Q: The target is a DprA winged helix domain-containing protein from Halogranum, possibly just one domain of it: MRNSRTPLSASAEEALDLLRPEIEATSTGLSRSTAESRLADREFTADDAAAVLTELLQKGYLYEVDGLLRLP

The starting binder is an antibody Fv, numbered sequentially along each chain: VH: QVQLQESGPGLVKPSETLSLTCAVSGYSINGNVPWGWIRQPPGKGLEWIGSIINSEFTYYNPSLKSRVTISVDTSKNQFSLKLSSVTAADTAVYYCAGEVGSIRGMSNWGQGTLVTVSS VL: QSVLTQPPSVSAAPGQKVTISCSGSSSNIGRRGVSWYQQLPGTAPKKLIYDNSKRLSGIPDRFSGSKSGTSATLGITGLQTGDEADYYCGTLDSDQGEVFGGGTKLEIK

Here is the predicted structure of the unmutated complex.
């Protein structure tokens, strides 16, 4: 669970909601490439998927260890 | 081997600020993993206080959020807890801990330090 | 009040087995991995199990963990007097952050 600090763009918020169940279910975390693929399956362009993941990391809604995304 | 060690005053007066430091050895605190504080009142259970990730993003127990600050001193490889406006209810053993490596959740704990809030 | 519910105590004789339950909700155990901790008297908690069933290095296989729905279970077989301790479950909650059960005292009699 995370105390939000900086608000997300609408697209980043949607991306987080789409990814959250899989990130929660994955024992070590979800790779960035898998996350991008999941977002692409949900109509994000490649550029938009990369941008929203970068936003989520830059604002602390996700963190990354050894290439794996995790929820705080 | 990653080791964590708490330090700070064992006695704090009511209404003052409890201040503790956790020294980390064997692992850089600038890593991308959470570093956190957990407390345990004598004879009671564990309560998570808060965590910090990337020396920047703090996450606090909602019940304590208004009184808690967690920060990092990267030059000393240490992180700290400040808990303001303490009362007797804040008397507890305070532990620092970290989520190190591939293990999710707090895998490495310090030995704990008792802080008593008393006049 | 603990977000996660554990029995206050369990007991068994040496050599036997026990299970310790941890009951949560869809906002925690139902979606996040469960960890188990042993706290021997006078010591810091020691993590035994993470991600429901994975043992940390050095933890004997007589300690096991599982999860079903919104509940988790720690199993301990071949009980030894040195297993007498408090046991805590822990996980992440969507609203509360890191949460622990209230603890279960294991008595070996």
């Amino acid at each position: 669970m995370r105390n939000s600090r900086t608000p997300l763009s609408a697209s980043a918020e949607e991306a987080l909601d789409l990814l959250r169940p899989e990130i929660e279910a994955t024992s070590t975390g979800l790779s960035r490439s898998t996350a991008e693929s999941r977002l692409a399956d949900r109509e994000f362009t490649a550029d938009d998927a990369a941008a929203v993941l970068t936003e989520l990391l830059q604002k602390g809604y996700l963190y990354e260890v050894d290439g794996l995304l995790r929820l705080p | 081997q990653v080791q964590l060690q708490e330090s700070g005053p064992g006695l704090v007066k009511p209404s003052e600020t409890l201040s503790l430091t956790c020294a980390v050895s064997g692992y850089s605190i600038n890593g991308n993993v959470p570093w956190g504080w957990i407390r345990q009142p004598p004879g009671k259970g564990l309560e998570w206080i808060g965590s910090i990730i990337n020396s920047e993003f703090t996450y606090y127990n909602p019940s304590l959020k208004s009184r808690v600050t967690i920060s990092v001193d990267t030059s000393k490889n240490q992180f700290s807890l400040k808990l303001s406006s303490v009362t007797a209810a804040d008397t507890a053993v305070y532990y620092c801990a970290g989520e190190v490596g591939s293990i999710r959740g707090m895998s490495n704990w310090g030995q704990g330090t008792l802080v008593t809030v008393s006049s | 009040q603990s977000v996660l519910t554990q029995p206050p105590s369990v007991s068994a004789a040496p050599g036997q087995k026990v299970t310790i339950s941890c009951s949560g909700s869809s906002s925690n155990i139902g979606r996040r991995g469960v960890s188990w901790y042993q706290q021997l008297p006078g010591t810091a908690p020691k993590k035994l199990i993470y991600d429901n069933s994975k043992r940390l290095s050095g933890i004997p296989d007589r300690f096991s963990g599982s999860k079903s729905g919104t509940s988790a279970t720690l199993g301990i077989t071949g009980l030894q007097t040195g297993d007498e301790a408090d046991y805590y479950c822990g996980t992440l909650d969507s609203d509360q952050g890191e949460v622990f059960g209230g603890g279960t005292k294991l008595e070996i009699k």

Where do they meet?

A: VH covers the target's strand residues Tyr63, Val65 and Arg70, along with loops around Ser27 and Gly60 and both chain ends. VL reaches the target's Ser27 and, on a helix, Glu24. All structures and binding outcomes here come from computation rather than experiment. Each variant is compared with the reference, the best design so far.

Q: Is VL S94V, in CDR-L3, an upgrade?

A: No, it is predicted to be more of a sidegrade. Serine only grazes the target's Met1, and valine brushes Met1, Arg2 and Glu24 without settling against any of them. The starting design remains the reference.

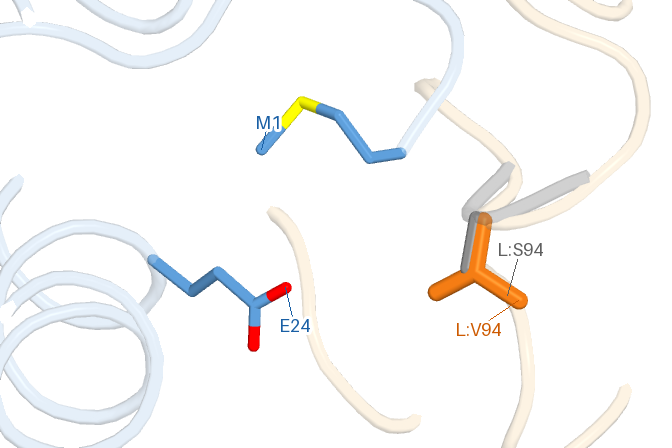
VL S94V near the target's Met1 and Glu24, with the old side chain gray, the new one orange and target residues blue. Each close-up shows one of several predicted models, with close polar atoms joined by dashes; the text follows the consensus of the predictions, so the two can differ.

Q: So if I introduce VH V33E in CDR-H1, does binding go down?

A: No, it holds steady in the prediction. Both side chains rest against the target's Val65, so glutamate's methylene groups may stand in for valine. The reference stays.

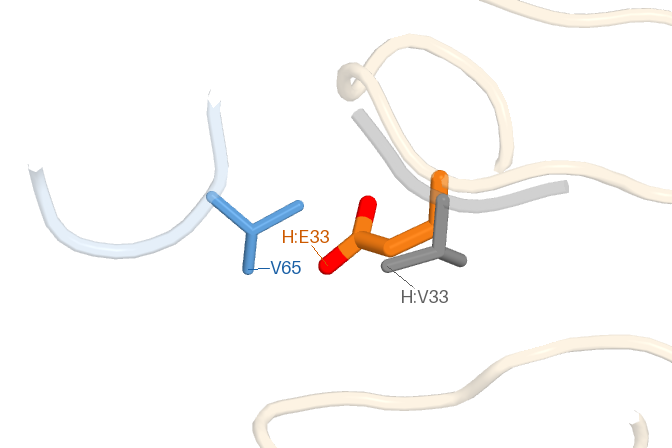
VH V33E beside the target's Val65.

Q: Is the VH R104F variant, in CDR-H3, going to bind the target worse?

A: No, it is expected to bind better. Arginine hydrogen-bonds to the target's backbone at Thr26 and Ser27, but puts a positive charge next to Arg70. Phenylalanine gives up those bonds while still lying against Ser27 and Arg70. Elsewhere, VH Glu99 gains packing with Tyr63 and VL Lys54 loses its bond to Ser27. Relief of charge repulsion plausibly outweighs the losses, and this becomes the reference.

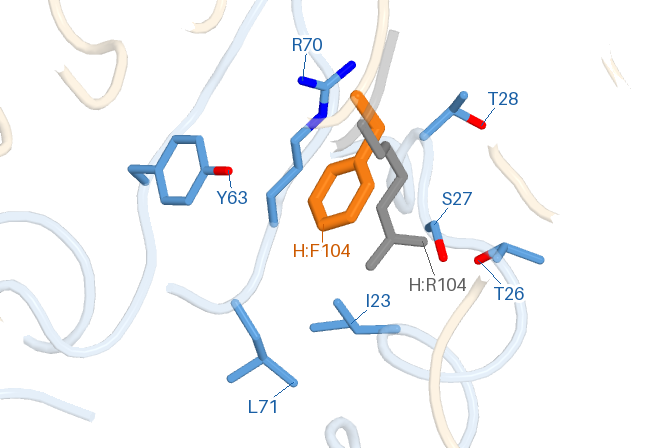
VH R104F among target residues including Thr26, Ser27 and Arg70.

Q: Is VH F57Q, in CDR-H2, together with VH F104H an upgrade?

A: No, the pair is predicted to be a large downgrade. VH Phe57 lies against the target's Arg2, Lys59 and Gly60, and VH Phe104 against Ser27 and Arg70. Neither replacement keeps a stable contact, and the antibody docks differently. The blame cannot be assigned to either mutation, and both are dropped.

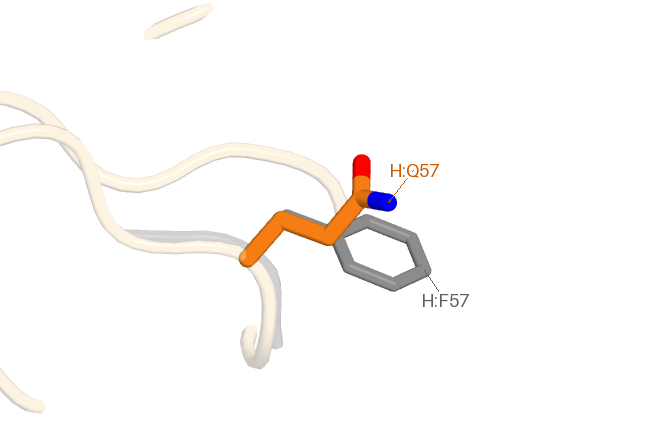
VH F57Q, with the old binder overlaid on the new pose and no target residue close enough to draw.

Q: If I introduce VH F104K alone, does binding go down?

A: Yes, predicted binding drops. Lysine restores arginine's bonds to the target's Thr26 and Ser27 backbone, while VL Asp51 loses a bond to Ser27. It also returns a positive charge to Arg70's side, which supports the repulsion explanation. Phenylalanine stays.

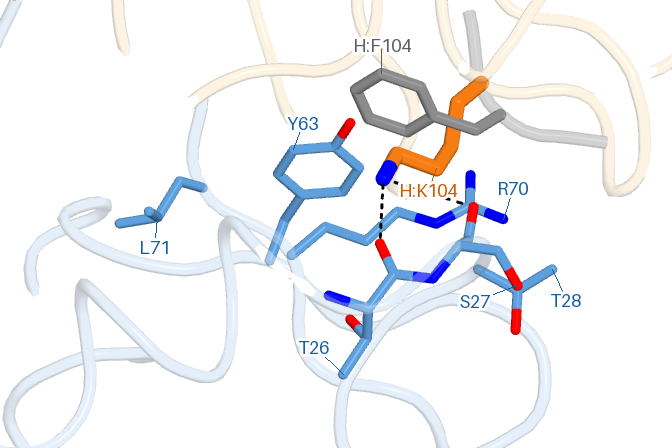
VH F104K near the target's Thr26, Ser27, Thr28 and Arg70.

Q: Is a variant with VH N32K in CDR-H1 and VL L92R in CDR-L3 going to bind worse?

A: No, better, according to the model. VH Lys32 trades asparagine's bond to the target's Glu64 backbone for packing against that residue. VL Leu92 hardly reaches Leu71, whereas the longer arginine hydrogen-bonds to Tyr63 and the Leu71 backbone and leans on Pro72. The backbone of VH Ser102 also gains a bond to Asp66. Neither mutation is isolated, so they share the credit and both enter the reference.

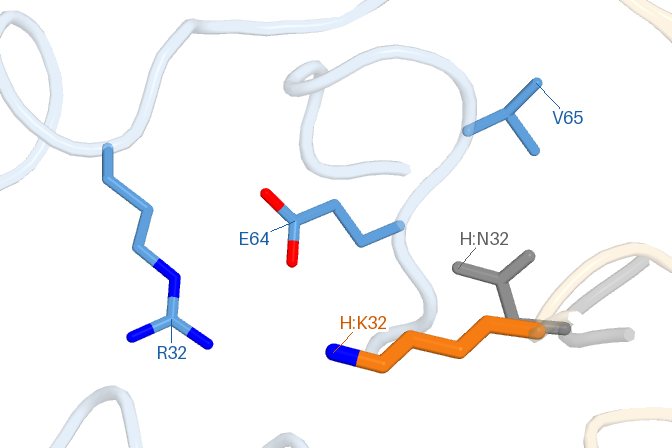
VH N32K with the target's Arg32, Glu64 and Val65.

Q: Is VH I103G, in CDR-H3, an upgrade?

A: Yes, a predicted upgrade. Both residues bond to the target's Arg70 through their backbone, but the surrounding loop adjusts. VH Gly101 gains a bond to Arg70, VH Phe104 forms a backbone-to-backbone bond with Ser27, and VL Asp51 meets Thr26. VH Ser102 loses its bonds to Asp66 and Arg70, and Phe104 its packing with Arg70. Glycine's small size and flexibility probably let the loop seat better. It is carried forward.

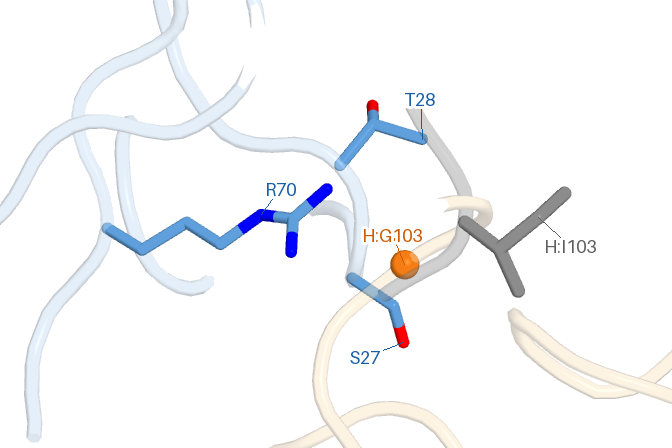
VH I103G beside the target's Ser27, Thr28 and Arg70.

Q: If I introduce VH V100F in the same loop, does binding go down?

A: No, computed binding goes up. Valine only skims the target's Val65 and Asp66. With phenylalanine, this position's backbone takes over the Arg70 bond from VH Gly101, and VH Lys32 gains a salt bridge with Glu64. The ring makes no clear contact with the target, so it may work by shaping the loop. This is the new reference.

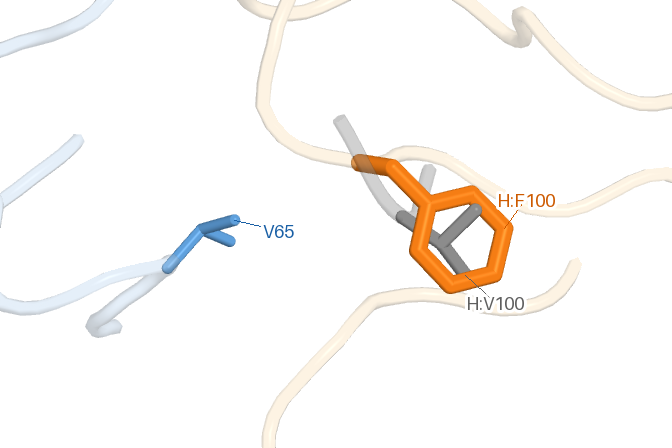
VH V100F near the target's Val65.

Q: Is the variant combining VH Y59H in CDR-H2 and VH S102R in CDR-H3 going to bind worse?

A: Yes, it is predicted to bind worse. Histidine keeps tyrosine's contact with the target's Pro72 but loses Arg2 and the bond to Gly60's backbone. Arginine, like serine, is only marginally in contact, yet brings a like charge toward Arg70. The Arg70 bond moves back from VH Phe100 to Gly101, and VL Arg32 loses a salt bridge with Glu24. Either mutation could be responsible, and neither is kept.

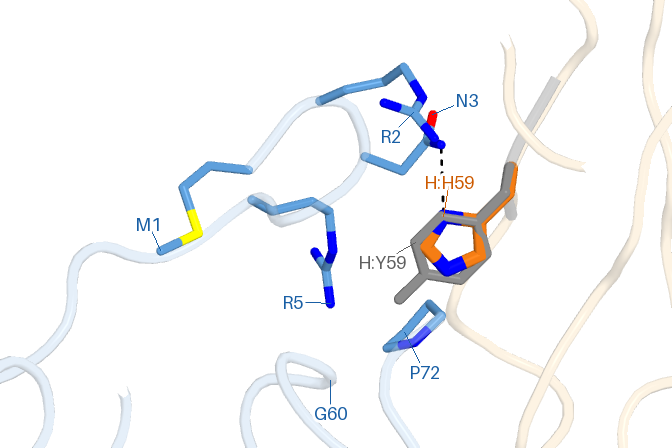
VH Y59H among target residues including Arg2, Gly60 and Pro72.

Q: Is VH G103E an upgrade?

A: No, the model makes it a large downgrade. Glutamate might seem a natural partner for the target's Arg70, but it forms no salt bridge and loses glycine's backbone bond to that residue. VH Phe100 and Phe104 also lose their backbone bonds, to Arg70 and Ser27, and new bonds from VH Gly101 and VL Gly33 do not compensate. The loop seems to have little room for this side chain, so glycine stays.

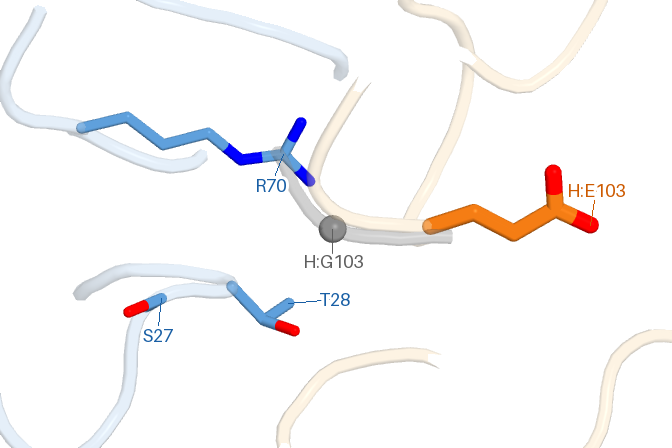
VH G103E by the target's Ser27, Thr28 and Arg70.

Q: If I introduce VH Y60F in CDR-H2, does binding go down?

A: No, it is expected to hold steady. The contact shifts from the target's Met1 to Asn3, and VH Lys65 also lets go of Met1. The hydroxyl appears dispensable, but the reference keeps tyrosine.

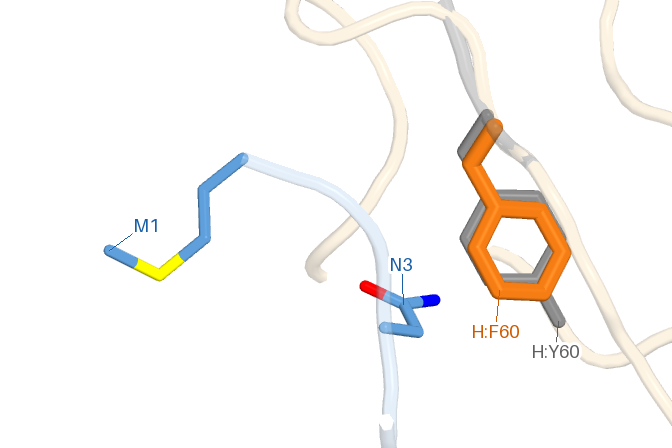
VH Y60F near the target's Met1 and Asn3.

Q: Is the VH I53H variant, also in CDR-H2, going to bind worse?

A: No, about equally in the prediction. Both side chains sit against the target's Tyr63, whose ring apparently accepts either neighbor. The reference is unchanged.

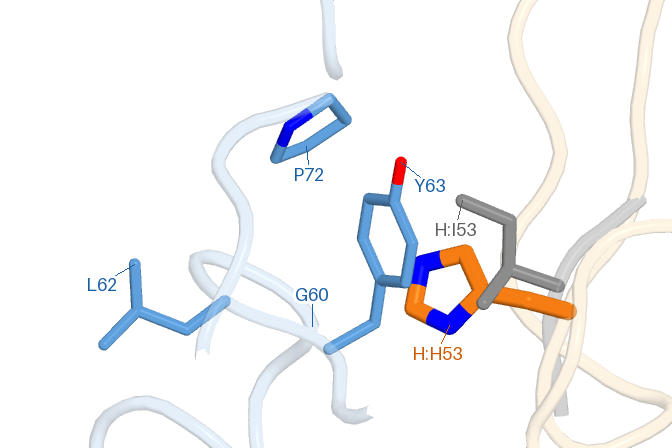
VH I53H with the target's Gly60, Leu62, Tyr63 and Pro72.

Q: Is VH G103V an upgrade?

A: No, a predicted downgrade. Valine keeps the backbone bond to the target's Arg70, and the loop gains contacts with Val65 and Thr28. However, the Arg70 bond of VH Phe100 shifts to Gly101, VH Phe104 loses its Ser27 bond, and VH Lys32 loses its salt bridge with Glu64. Isoleucine, glutamate and valine all trail glycine, suggesting that side-chain bulk disturbs this loop. Glycine is retained.

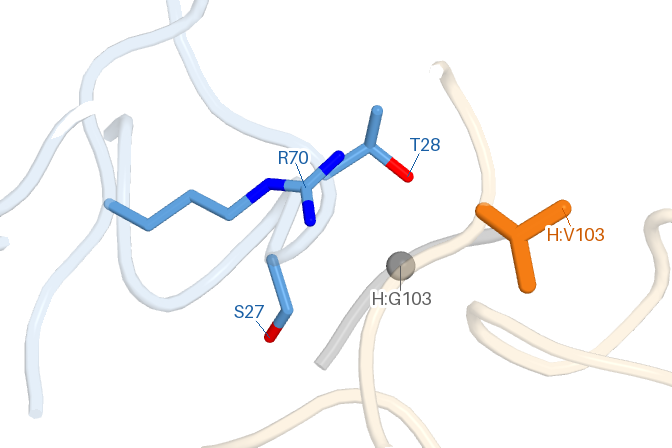
VH G103V next to the target's Ser27, Thr28 and Arg70.

Q: If I introduce VH F104N, does binding go down?

A: No, modelled binding holds steady. Asparagine preserves phenylalanine's contacts with the target's Ser27 and adds hydrogen bonds to Tyr63 and the Ser27 backbone, while the VH Lys32 salt bridge and VH Lys65 contact with Met1 disappear. A ring therefore seems optional, and avoiding positive charge may matter more. The reference keeps phenylalanine.

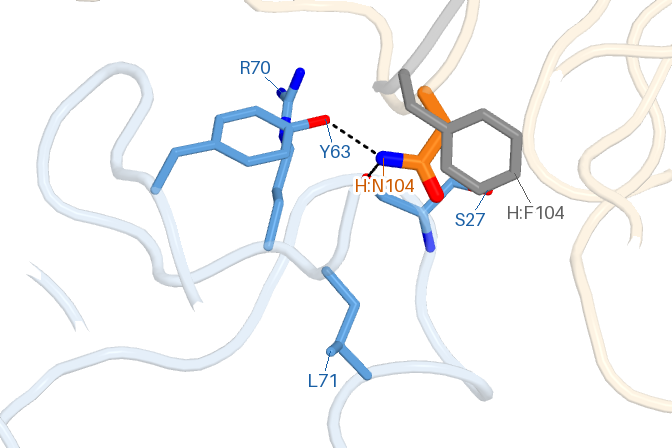
VH F104N with the target's Ser27, Tyr63, Arg70 and Leu71.

Q: Is the VH G101K variant, in CDR-H3, going to bind worse?

A: No, it is predicted to bind about equally. Glycine makes only glancing contacts with the target's Thr28, Val65, Asp66 and Arg70. Lysine lies against Asp66 but forms no salt bridge, which may be why it adds nothing. It is not adopted.

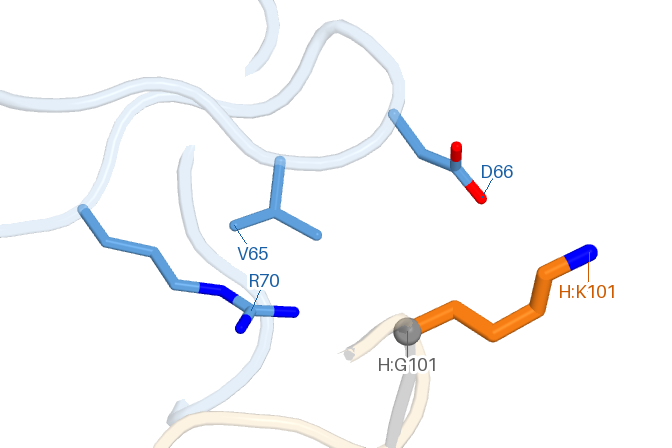
VH G101K near the target's Val65, Asp66 and Arg70.

Q: Is VH F57V an upgrade?

A: No, the prediction is a sidegrade. Valine still meets the target's Gly60 but no longer reaches Lys59, and VH Lys65 loses Met1. A smaller hydrophobic group seems sufficient here, though the reference stays as it is.

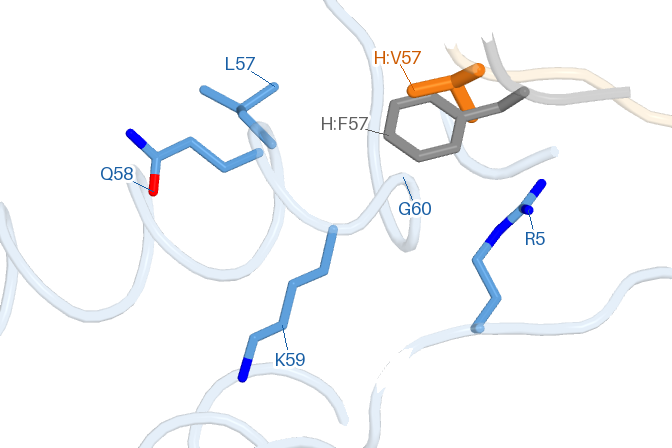
VH F57V near target residues including Lys59 and Gly60.

Q: If I introduce VH E99D in CDR-H3, does binding go down?

A: Yes, predicted binding drops sharply. Glutamate forms a salt bridge with the target's Arg70 while hydrogen-bonding to Tyr63 and nestling against it. Aspartate, one methylene shorter, keeps only the salt bridge. The backbone bonds of VH Phe100 and Phe104 vanish too, as does the VH Lys65 contact with Met1. Glutamate's reach probably anchors the whole loop, and it stays.

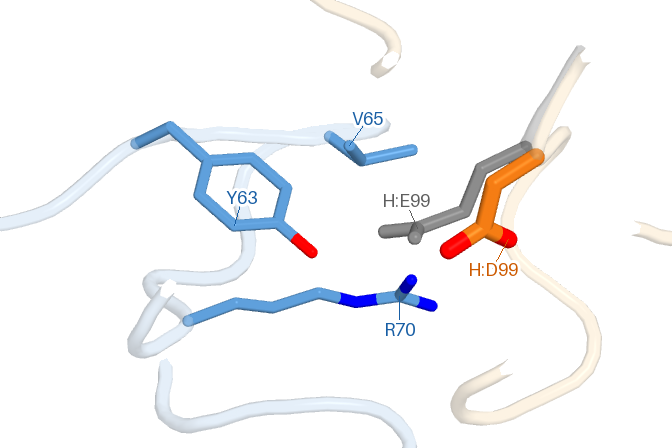
VH E99D with the target's Tyr63, Val65 and Arg70.

Q: Which design is best overall?

A: It carries VH N32K, V100F, I103G and R104F with VL L92R. It is predicted to bind far better than the start, with a confidently modelled interface: VH: QVQLQESGPGLVKPSETLSLTCAVSGYSINGKVPWGWIRQPPGKGLEWIGSIINSEFTYYNPSLKSRVTISVDTSKNQFSLKLSSVTAADTAVYYCAGEFGSGFGMSNWGQGTLVTVSS VL: QSVLTQPPSVSAAPGQKVTISCSGSSSNIGRRGVSWYQQLPGTAPKKLIYDNSKRLSGIPDRFSGSKSGTSATLGITGLQTGDEADYYCGTRDSDQGEVFGGGTKLEIK

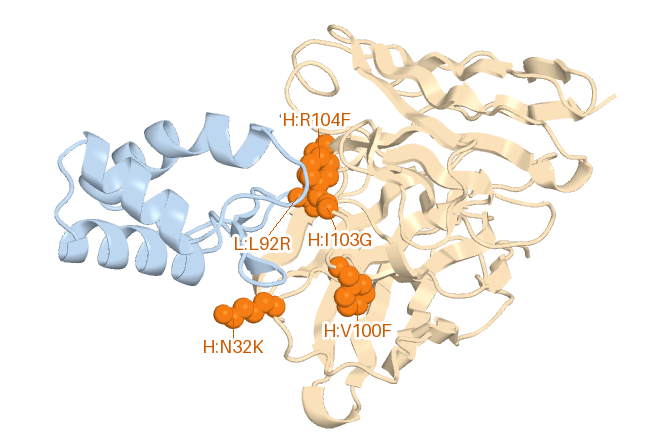
The final complex, with the target pale blue, the binder pale orange and side chains that differ from the start as orange spheres.

Q: What does this target want from a binder?

A: The predictions favor a CDR-H3 fitted closely around the target's Tyr63, Arg70 and Ser27. That means glutamate at VH 99 to span Tyr63 and Arg70, phenylalanine over valine at VH 100, glycine at VH 103, and neutral phenylalanine or asparagine at VH 104.

Around that core, they favor VH Lys32 by the target's Glu64 and VL Arg92 by Tyr63 and Leu71, supported only as a pair. VH Tyr59 against Gly60 and Pro72 looks worth keeping. VL Arg31 and Arg32 form salt bridges with Glu24, though neither is varied. VH 33, 53, 60 and 101 and VL 94 each tolerate the one substitution tried, and VH 57 accepts valine.

The predictions argue against shortening VH Glu99, adding a side chain at VH 103, placing a positive charge at VH 104, or swapping both VH Phe57 and Phe104 for polar residues at once.